The starting binder, a designed miniprotein of 92 residues: ELRSFLFSSDVSEEFMEALVEAFKKIFEGDDKDEELIEEVAEVLGITPEQLKFLYDFFPGEDGSGEKTFPESFLELMFILNDNEQDAEARAQ
The target, a Tir chaperone protein (CesT) family protein from Comamonadaceae: MERLEFERLCCDASAELGVADTGALGQGFGSTFRDVRFETSFDEAGDSFLLLAELGEIEESQRAAVYENMLIAQHMTWNRPSLRFGFDPERRKVMLCVEAHFGQQTGGAWLAKLMRAVAAQALEWRQTLLAGKVREGGLGHQA

Predicted complex (target, then binder):
Amino acid sequence: MERLEFERLCCDASAELGVADTGALGQGFGSTFRDVRFETSFDEAGDSFLLLAELGEIEESQRAAVYENMLIAQHMTWNRPSLRFGFDPERRKVMLCVEAHFGQQTGGAWLAKLMRAVAAQALEWRQTLLAGKVREGGLGHQA
Amino acid sequence: ELRSFLFSSDVSEEFMEALVEAFKKIFEGDDKDEELIEEVAEVLGITPEQLKFLYDFFPGEDGSGEKTFPESFLELMFILNDNEQDAEARAQ
Repeated sequence: MERLEFERLCCDASAELGVADTGALGQGFGSTFRDVRFETSFDEAGDSFLLLAELGEIEESQRAAVYENMLIAQHMTWNRPSLRFGFDPERRKVMLCVEAHFGQQTGGAWLAKLMRAVAAQALEWRQTLLAGKVREGGLGHQA
Repeated sequence: ELRSFLFSSDVSEEFMEALVEAFKKIFEGDDKDEELIEEVAEVLGITPEQLKFLYDFFPGEDGSGEKTFPESFLELMFILNDNEQDAEARAQ
């Protein structure tokens, strides 16, 4: 995938999502969809890209518990390296980091679908995971 | 049945509805369907044990009967796993 092709892919996705500045995402600038700030990082040599989504902030009193829960989840999903939690030190936001390679169907429509799913998940986790609402080894959940 | 949807469509609204219903049947049903558990886990690119962990780990809204290993996360995992298979096939 060439840089210009990637930029067009992001532009097409942004247009499908109805984002006002359709050029921002592909050029590595922030782009907001449904109150979720997205960024991309294109790796031409690796024939891949990262989609970065802001999950949000964590209250100081909850940080240790929330970070531990995120580490537990990431450890238990060891075979899903395409999904990672991260932290943006400049914006001080918890991030969801999604890695994708380019297949035959990896185009603007596919990226739009991914971003809709990521946005929905980010909004859910803002109310749950980032608020410290997980079942911490507890028996109170009983599935 | 989930397997029939896999043959008819890669990603559609109908497929995602079937995936969500299969997930609910596994974890909210009376008896575990081991074949269904394996089918769902394969579609998501994880093990059956990981599927059970994710169901138990991520809360529903404040302990409601609603389990929110939510439709968005199921969709997200499917979208990524399907793309990984597509990318691997293209690279071959």

Proteins of this family typically act as chaperones for bacterial secretion effectors. Every structure and every outcome described here was computed; none was measured in a laboratory.

The binder's fourth and fifth helices and the loops beside them covered a site with two characters. One part was greasy: Ile72, Ala73, Met76, Leu83, Trp110, Leu114, Ala117, Val118 and Trp125 of the target. Around it lay polar and charged groups, notably target Arg80, Lys113, Gln121 and Arg135, and a loop from Phe102 to Thr106 with exposed backbone. Each variant below was built on the running best, which changed only when a variant was predicted to beat it.

The first variant was p.Ser72Gln/p.Asn83Val, both in the binder's fifth helix. Ser72 packed on target Ala120 and Gln121 and hydrogen-bonded to Gln121. Asn83 hydrogen-bonded to the backbone of target His101 and to Thr106, and packed on Trp110. Predicted target engagement was reduced relative to the running best. Gln72 kept only the Ala120 contact, and Val83 only the packing on Trp110. Valine's side chain cannot hydrogen-bond, which probably contributed.

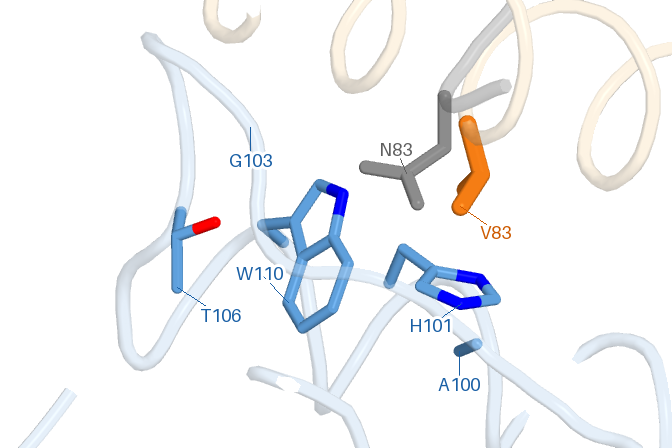
Close-up of p.Asn83Val, with the old side chain in gray, the new one in orange and target residues Ala100, His101, Gly103, Thr106 and Trp110 in blue. Throughout, dashed lines are the polar contacts of just the one model drawn; the text goes by what most predictions agree on, which may be fewer bonds.

Next came p.Gln50Tyr/p.Tyr55Arg/p.Asn83Gln. In the fourth helix, Gln50 hydrogen-bonded to target Asn79 and the backbone of Met76, while Tyr55 made a backbone hydrogen bond to Arg135. Asn83 was again the original residue. Grafting these replacements onto the running best was predicted to loosen its grip on the target. Gln83 kept all of asparagine's contacts, so the contacts lost by the other two replacements are the likelier clue. Tyr50 packed on Met76 and Thr77 without the hydrogen bonds, and Arg55, carrying the same charge as target Arg135, lost its hold there.

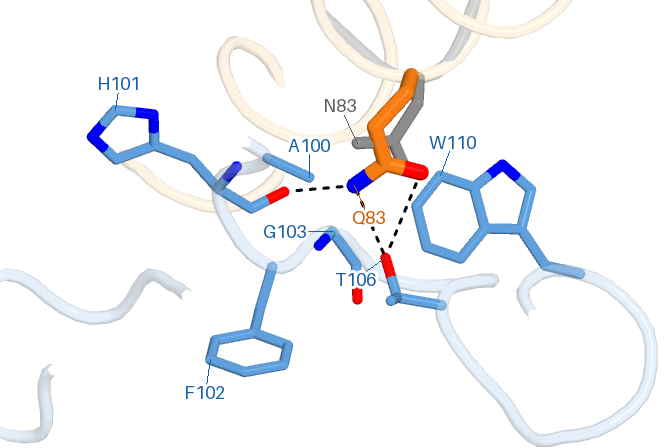
Close-up of p.Asn83Gln, with target residues Ala100, His101, Phe102, Gly103, Thr106 and Trp110.

The variant p.Asp10Met/p.Leu54Arg changed a loop residue and a fourth-helix residue, neither of which had a steady contact with the target. Against the running best, it likely lost on binding. Met10 still touched nothing, and Arg54 packed on target Thr77. Nearby, Ile46 lost its packing on Arg80 and Phe53 its packing on Ala73. These small shifts explain the result only in part.

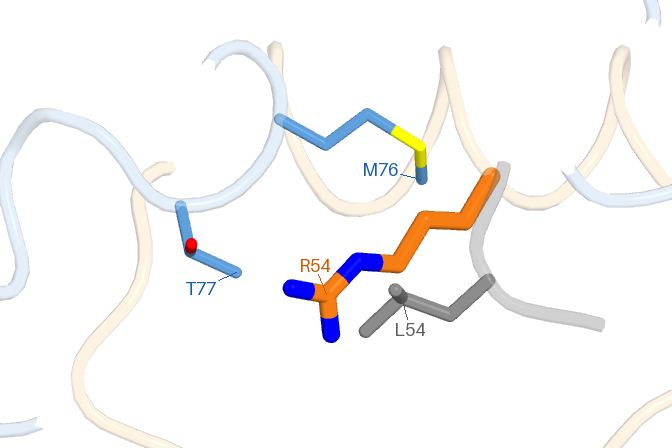
Close-up of p.Leu54Arg, with target residues Met76 and Thr77.

In p.Leu54Val/p.Glu84Thr/p.Ala87Lys, Leu54 again had no steady contact. In the fifth helix, Glu84 formed a salt bridge with target Arg80 and a hydrogen bond to Ser82, and Ala87 packed on His101. The variant was expected to leave binding about as it was. Val54 and Thr84 made no steady contact, while Lys87 still packed on His101. The contacts do not show clearly why losing a salt bridge cost so little; perhaps, lying in the polar part of the site, it added little to begin with.

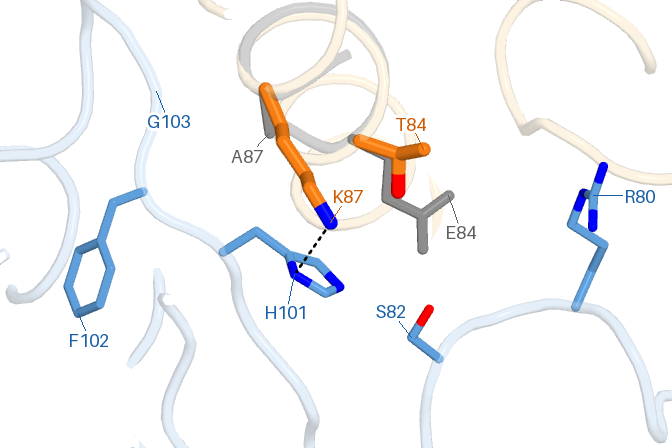
Close-up of p.Ala87Lys and p.Glu84Thr, with target residues Arg80, Ser82, His101, Phe102 and Gly103.

The variant p.Leu44Val/p.Phe58Ala touched the third helix and a loop. Leu44 made a backbone hydrogen bond to target Arg80. Phe58 packed on Trp125 and Leu129 and made a backbone hydrogen bond to Arg135. Relative to the running best, the pair was predicted to make a poorer binder of the target. Val44 lost its contact, and Ala58 kept only a faint touch on Arg135. Alanine is probably too small to replace an aromatic ring against Trp125, though the loss at position 44 may also have counted.

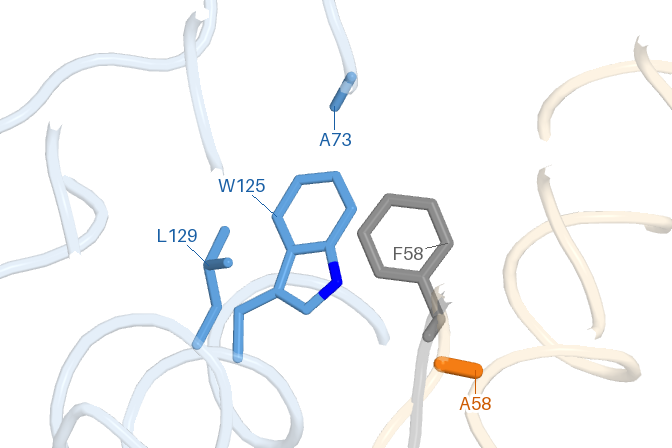
Close-up of p.Phe58Ala, with target residues Ala73, Trp125 and Leu129.

Three fifth-helix residues changed in p.Ile79Gln/p.Asn83Ala/p.Asp86Met. Ile79 packed on target Trp110, Lys113 and Leu114. Asn83 held His101 and Thr106 by hydrogen bonds. Asp86 packed on Gly103, Gln104 and Gln105 and hydrogen-bonded to the backbone of the latter two. Predicted target engagement was greatly reduced relative to the running best. Gln79 packed only on Lys113, Ala83 only on Trp110, and Met86 only on Gln105. The likely reason is a mismatch in polarity: a polar side chain entered the greasy patch, and two nonpolar ones replaced hydrogen-bonding groups.

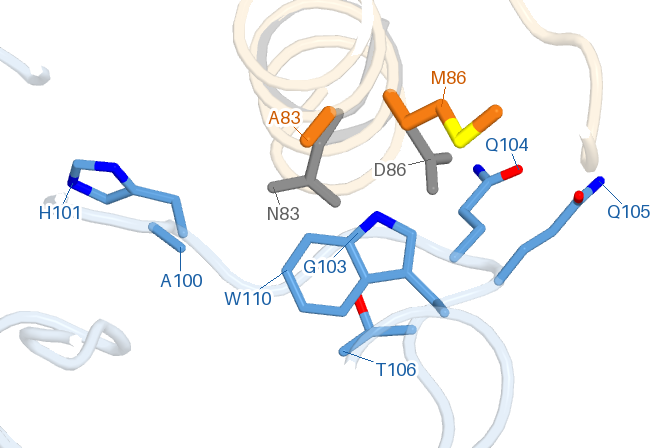
Close-up of p.Asp86Met and p.Asn83Ala, with target residues Ala100, His101, Gly103, Gln104, Gln105, Thr106 and Trp110.

The variant p.Gly45Glu/p.Asp86Ser paired a loop position that only grazed target Asn79 and Arg80 with the same Asp86, which gripped the Gly103 to Gln105 stretch. Grafting it onto the running best was predicted to loosen the grip on the target. Glu45 gained a salt bridge with Arg80, but Ser86 kept only the hydrogen bond to the backbone of Gln104. Serine, smaller and uncharged, probably filled aspartate's place poorly, and the new salt bridge did not make up the difference.

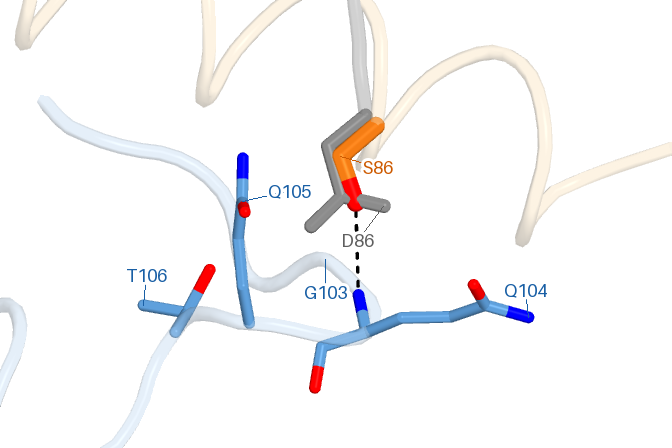
Close-up of p.Asp86Ser, with target residues Gly103, Gln104, Gln105 and Thr106.

In p.Ile46Val/p.Ser72Pro, Ile46, in a loop, packed on target Arg80, and Ser72 packed on Ala120 and Gln121 with a hydrogen bond to Gln121. Against the running best, the variant likely won on binding, and it became the new running best. Val46 still packed on Arg80. Pro72 kept the packing on Ala120 and Gln121 but gave up the hydrogen bond. Proline's nonpolar ring may suit this packing, but the two replacements were not separated.

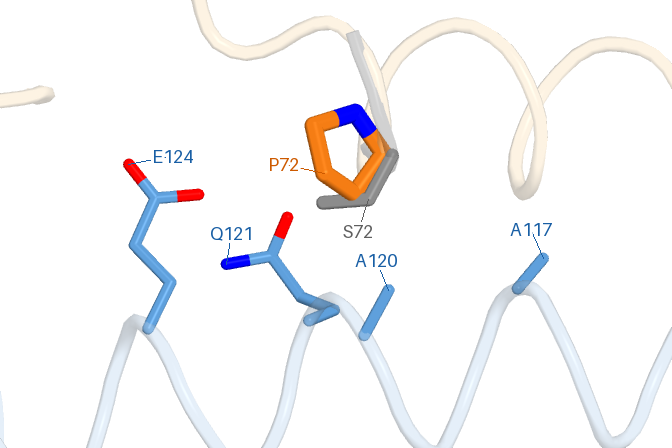
Close-up of p.Ser72Pro, with target residues Ala117, Ala120, Gln121 and Glu124.

On this new base came p.Leu6Ala/p.Asp10Glu/p.Arg90Lys. Leu6, in the first helix, had no steady contact, and Asp10 only grazed target Lys113. Arg90, near the end of the fifth helix, hydrogen-bonded to the backbone of Phe102 and packed on Gly103 and Gln104. The variant was expected to leave binding about as it was. Ala6 and Glu10 made no steady contact. Lys90 lost the hydrogen bond but kept the packing, and it kept the positive charge, which may be why little changed.

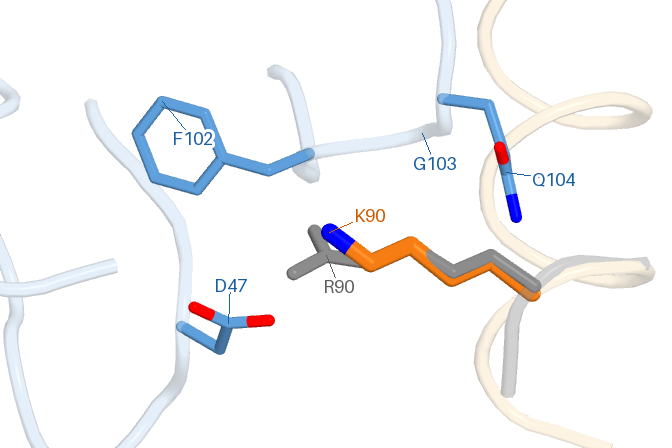
Close-up of p.Arg90Lys, with target residues Asp47, Phe102, Gly103 and Gln104.

The variant p.Tyr55Glu/p.Phe73Thr/p.Leu76Trp followed. Tyr55 held target Arg135 through its backbone. Phe73 packed on Leu83, Gln121 and Trp125, with a backbone hydrogen bond to Gln121, and Leu76 packed on Leu83 and Val118. Relative to the running best, this was predicted to be a poorer binder of the target. Glu55 kept its backbone bond. Trp76 reached many more residues, from Ser82 to Gln121, yet Thr73 lost the packing on Leu83 and Trp125, gaining only a side-chain hydrogen bond to Gln121. Small, polar threonine probably fits poorly beside those greasy residues, and tryptophan's added contacts did not rescue the set.

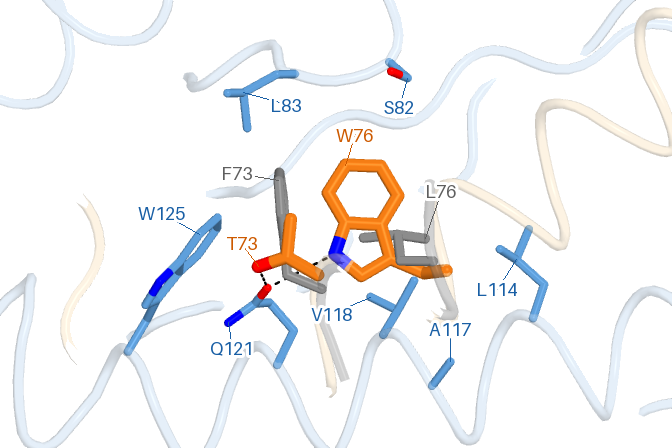
Close-up of p.Leu76Trp and p.Phe73Thr, with target residues Ser82, Leu83, Leu114, Ala117, Val118, Gln121 and Trp125.

In p.Ile37Leu/p.Phe73Leu/p.Met77Leu, Ile37 had no steady contact, Phe73 made the contacts just described, and Met77 only grazed target Arg80. Predicted target engagement was comparable to the running best. Leu73 kept the backbone hydrogen bond to Gln121 and the packing on Trp125, while Leu77 still made only faint contact. Leucine is smaller than phenylalanine but also greasy, which probably let it stand in.

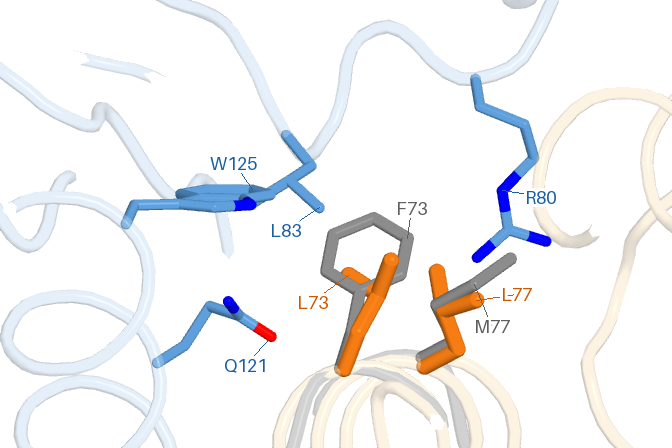
Close-up of p.Phe73Leu and p.Met77Leu, with target residues Arg80, Leu83, Gln121 and Trp125.

The variant p.Pro59Met/p.Leu76Val/p.Asn83Leu replaced a loop proline that packed on target Thr128 and Val134, the Leu76 that packed on Leu83 and Val118, and the Asn83 that hydrogen-bonded to His101 and Thr106. Grafting these onto the running best was predicted to loosen its grip severely. Met59 packed on Arg135 instead, and Val76 kept its contacts and added Ala117. Leu83 packed on Ala100, His101 and Trp110 but could not form asparagine's hydrogen bonds, a likely part of the cost.

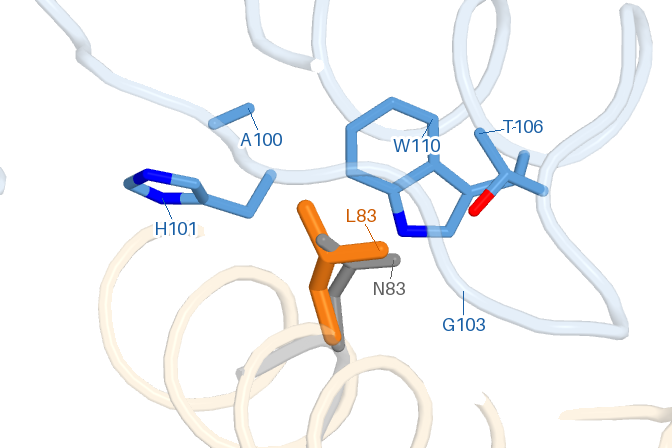
Close-up of p.Asn83Leu, with target residues Ala100, His101, Gly103, Thr106 and Trp110.

In p.Val11Ala/p.Asp56Asn/p.Phe73Leu, Val11, in a loop, packed on target Lys113, Asp56 only grazed Arg135, and Phe73 packed on Leu83, Gln121 and Trp125. Against the running best, the variant likely tied on binding. Ala11 lost its contact, while Asn56 gained packing and a backbone-to-backbone hydrogen bond with Glu136. Leu73 held Gln121 and Trp125. The loss at one edge and the gain at another may have offset each other.

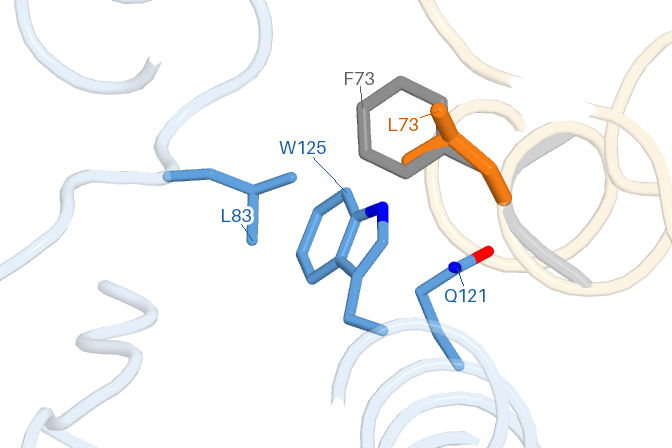
Close-up of p.Phe73Leu, with target residues Leu83, Gln121 and Trp125.

Then came p.Phe73Leu/p.Leu76Ile/p.Asp82Ala. Phe73 and Leu76 both packed on the greasy patch around target Leu83, and Asp82 had no steady contact. The variant was expected to improve binding, and it became the running best. Leu73 kept its backbone bond to Gln121 and its packing on Trp125. Ile76 packed on Leu83, Ala117, Val118 and Gln121, a greasy side chain still matched to a greasy surface. Since Phe73Leu had been in two tied variants, the gain may owe more to its companions, but no variant isolated them.

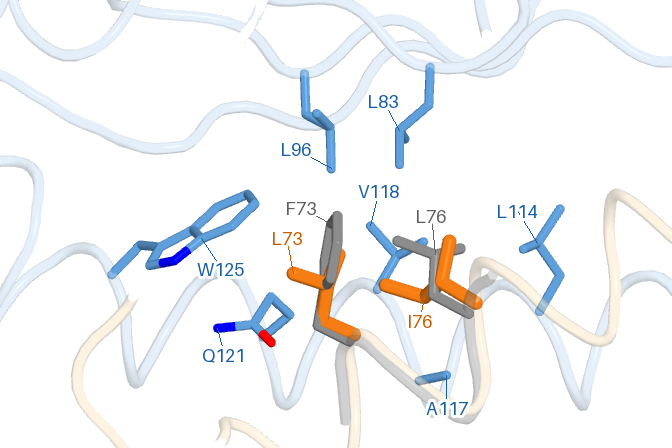
Close-up of p.Leu76Ile and p.Phe73Leu, with target residues Leu83, Leu96, Leu114, Ala117, Val118, Gln121 and Trp125.

The variant p.Asp10Glu/p.Gly63Lys/p.Lys67Asp changed three loop residues. In this running best Asp10 formed a salt bridge with target Lys113, Gly63 had no steady contact, and Lys67 packed on Arg135 and formed a salt bridge with Glu136. Relative to the running best, it was predicted to be a better binder of the target, and it was carried forward. Glu10 and Lys63 made no steady contact. Asp67 formed a salt bridge with Arg135, so opposite charges now met where two positive ones had sat together. That is a plausible source of the gain, though not an isolated one.

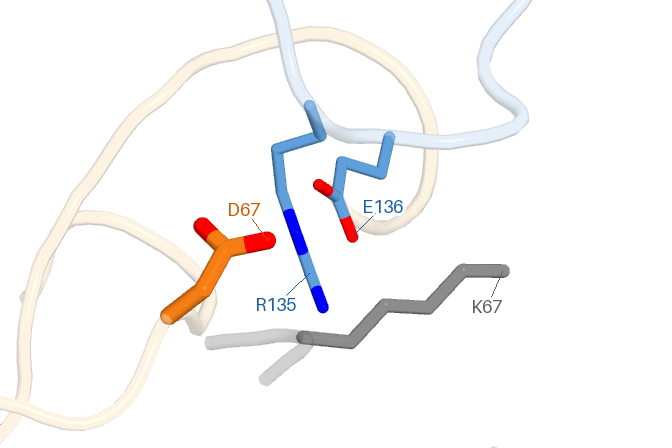
Close-up of p.Lys67Asp, with the old binder laid onto the new pose and target residues Arg135 and Glu136.

In p.Glu61Asp/p.Asn83Ser, Glu61, in a loop, only grazed target Glu124, and Asn83 made its usual hydrogen bonds to His101 and Thr106 and packed on Trp110. Predicted target engagement was reduced relative to the running best. Asp61 touched nothing steadily. Ser83 kept the bond to the His101 backbone and the packing on Trp110 but lost Thr106, perhaps because its side chain is shorter.

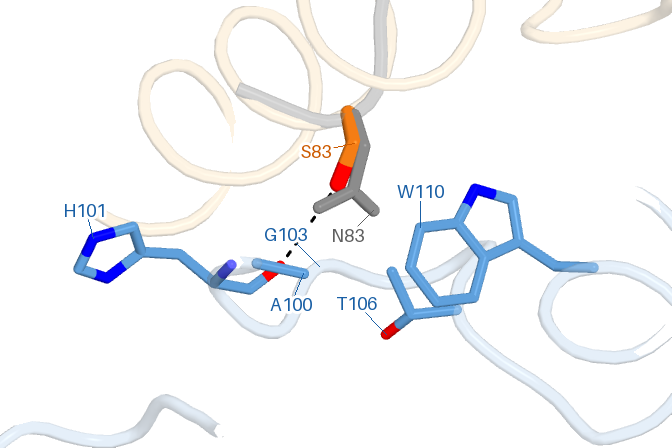
Close-up of p.Asn83Ser, with target residues Ala100, His101, Gly103, Thr106 and Trp110.

The variant p.Glu17Lys/p.Asp56Lys/p.Asp62Gly changed Glu17 in the second helix and Asp62 in a loop, neither in steady contact, and Asp56, which grazed target Arg135 and Gly138. Grafting it onto the running best was predicted to loosen its grip on the target. Lys17 and Gly62 made no steady contact. Lys56 packed on Glu136 and formed a backbone-to-backbone hydrogen bond with it, as Asn56 had, but it also placed a positive charge near Arg135, which may have hurt.

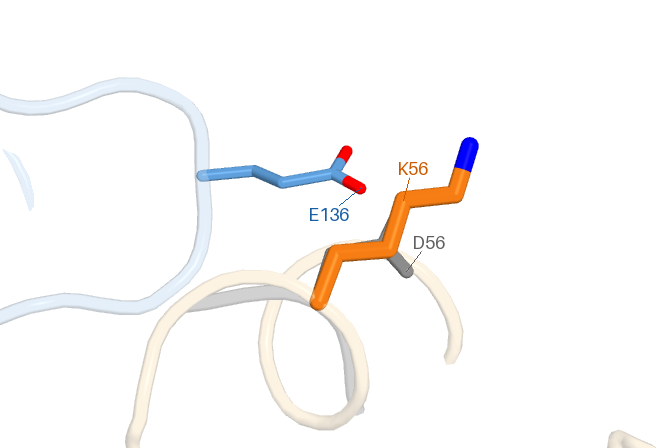
Close-up of p.Asp56Lys, with target residue Glu136.

The overall best design was therefore the one carrying p.Asp10Glu/p.Ile46Val/p.Gly63Lys/p.Lys67Asp/p.Ser72Pro/p.Phe73Leu/p.Leu76Ile/p.Asp82Ala, predicted to bind far better than the starting design: ELRSFLFSSEVSEEFMEALVEAFKKIFEGDDKDEELIEEVAEVLGVTPEQLKFLYDFFPGEDKSGEDTFPEPLLEIMFILNANEQDAEARAQ

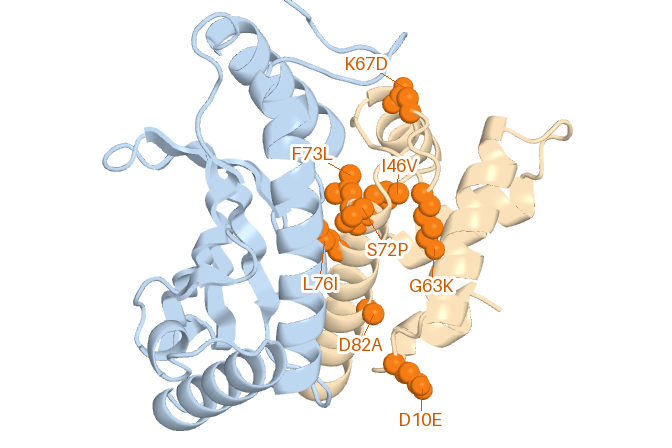
The whole final complex, with the target in pale blue, the binder in pale orange and the side chains that differ from the start as orange spheres.

The predictions favor a binder that matches this target's two characters. Against the greasy patch, the fifth helix wants nonpolar side chains: isoleucine at 79, leucine or phenylalanine at 73, and leucine or isoleucine at 76, where variants with tryptophan or valine fared worse in mixed company. Proline at 72 appeared in a winning pair, while glutamine there appeared in a losing one. Phe58 and Pro59 are best kept, since the variants that replaced them were predicted to lose.

Along the target's His101 to Thr106 stretch, the need is for hydrogen bonding. Asn83 is the safest choice: all five variants that replaced it were predicted to be worse, though always alongside other changes, and glutamine kept its contacts. Asp86 likewise appears worth keeping, as both variants that replaced it lost. Arg90 and Lys90 seemed interchangeable.

Near target Arg135, a negative charge at position 67 was part of a gain, whereas variants placing a positive charge at 55 or 56 were predicted to lose. Some contacts looked expendable, including those of Glu84 and Val11, whose losses came in variants that tied. What to avoid, then, is a polar side chain in the greasy patch, a nonpolar one where Asn83 or Asp86 hydrogen-bonds, and added positive charge beside Arg135. Because nearly every lesson comes from replacements made together, each is best treated as a lead to test one residue at a time.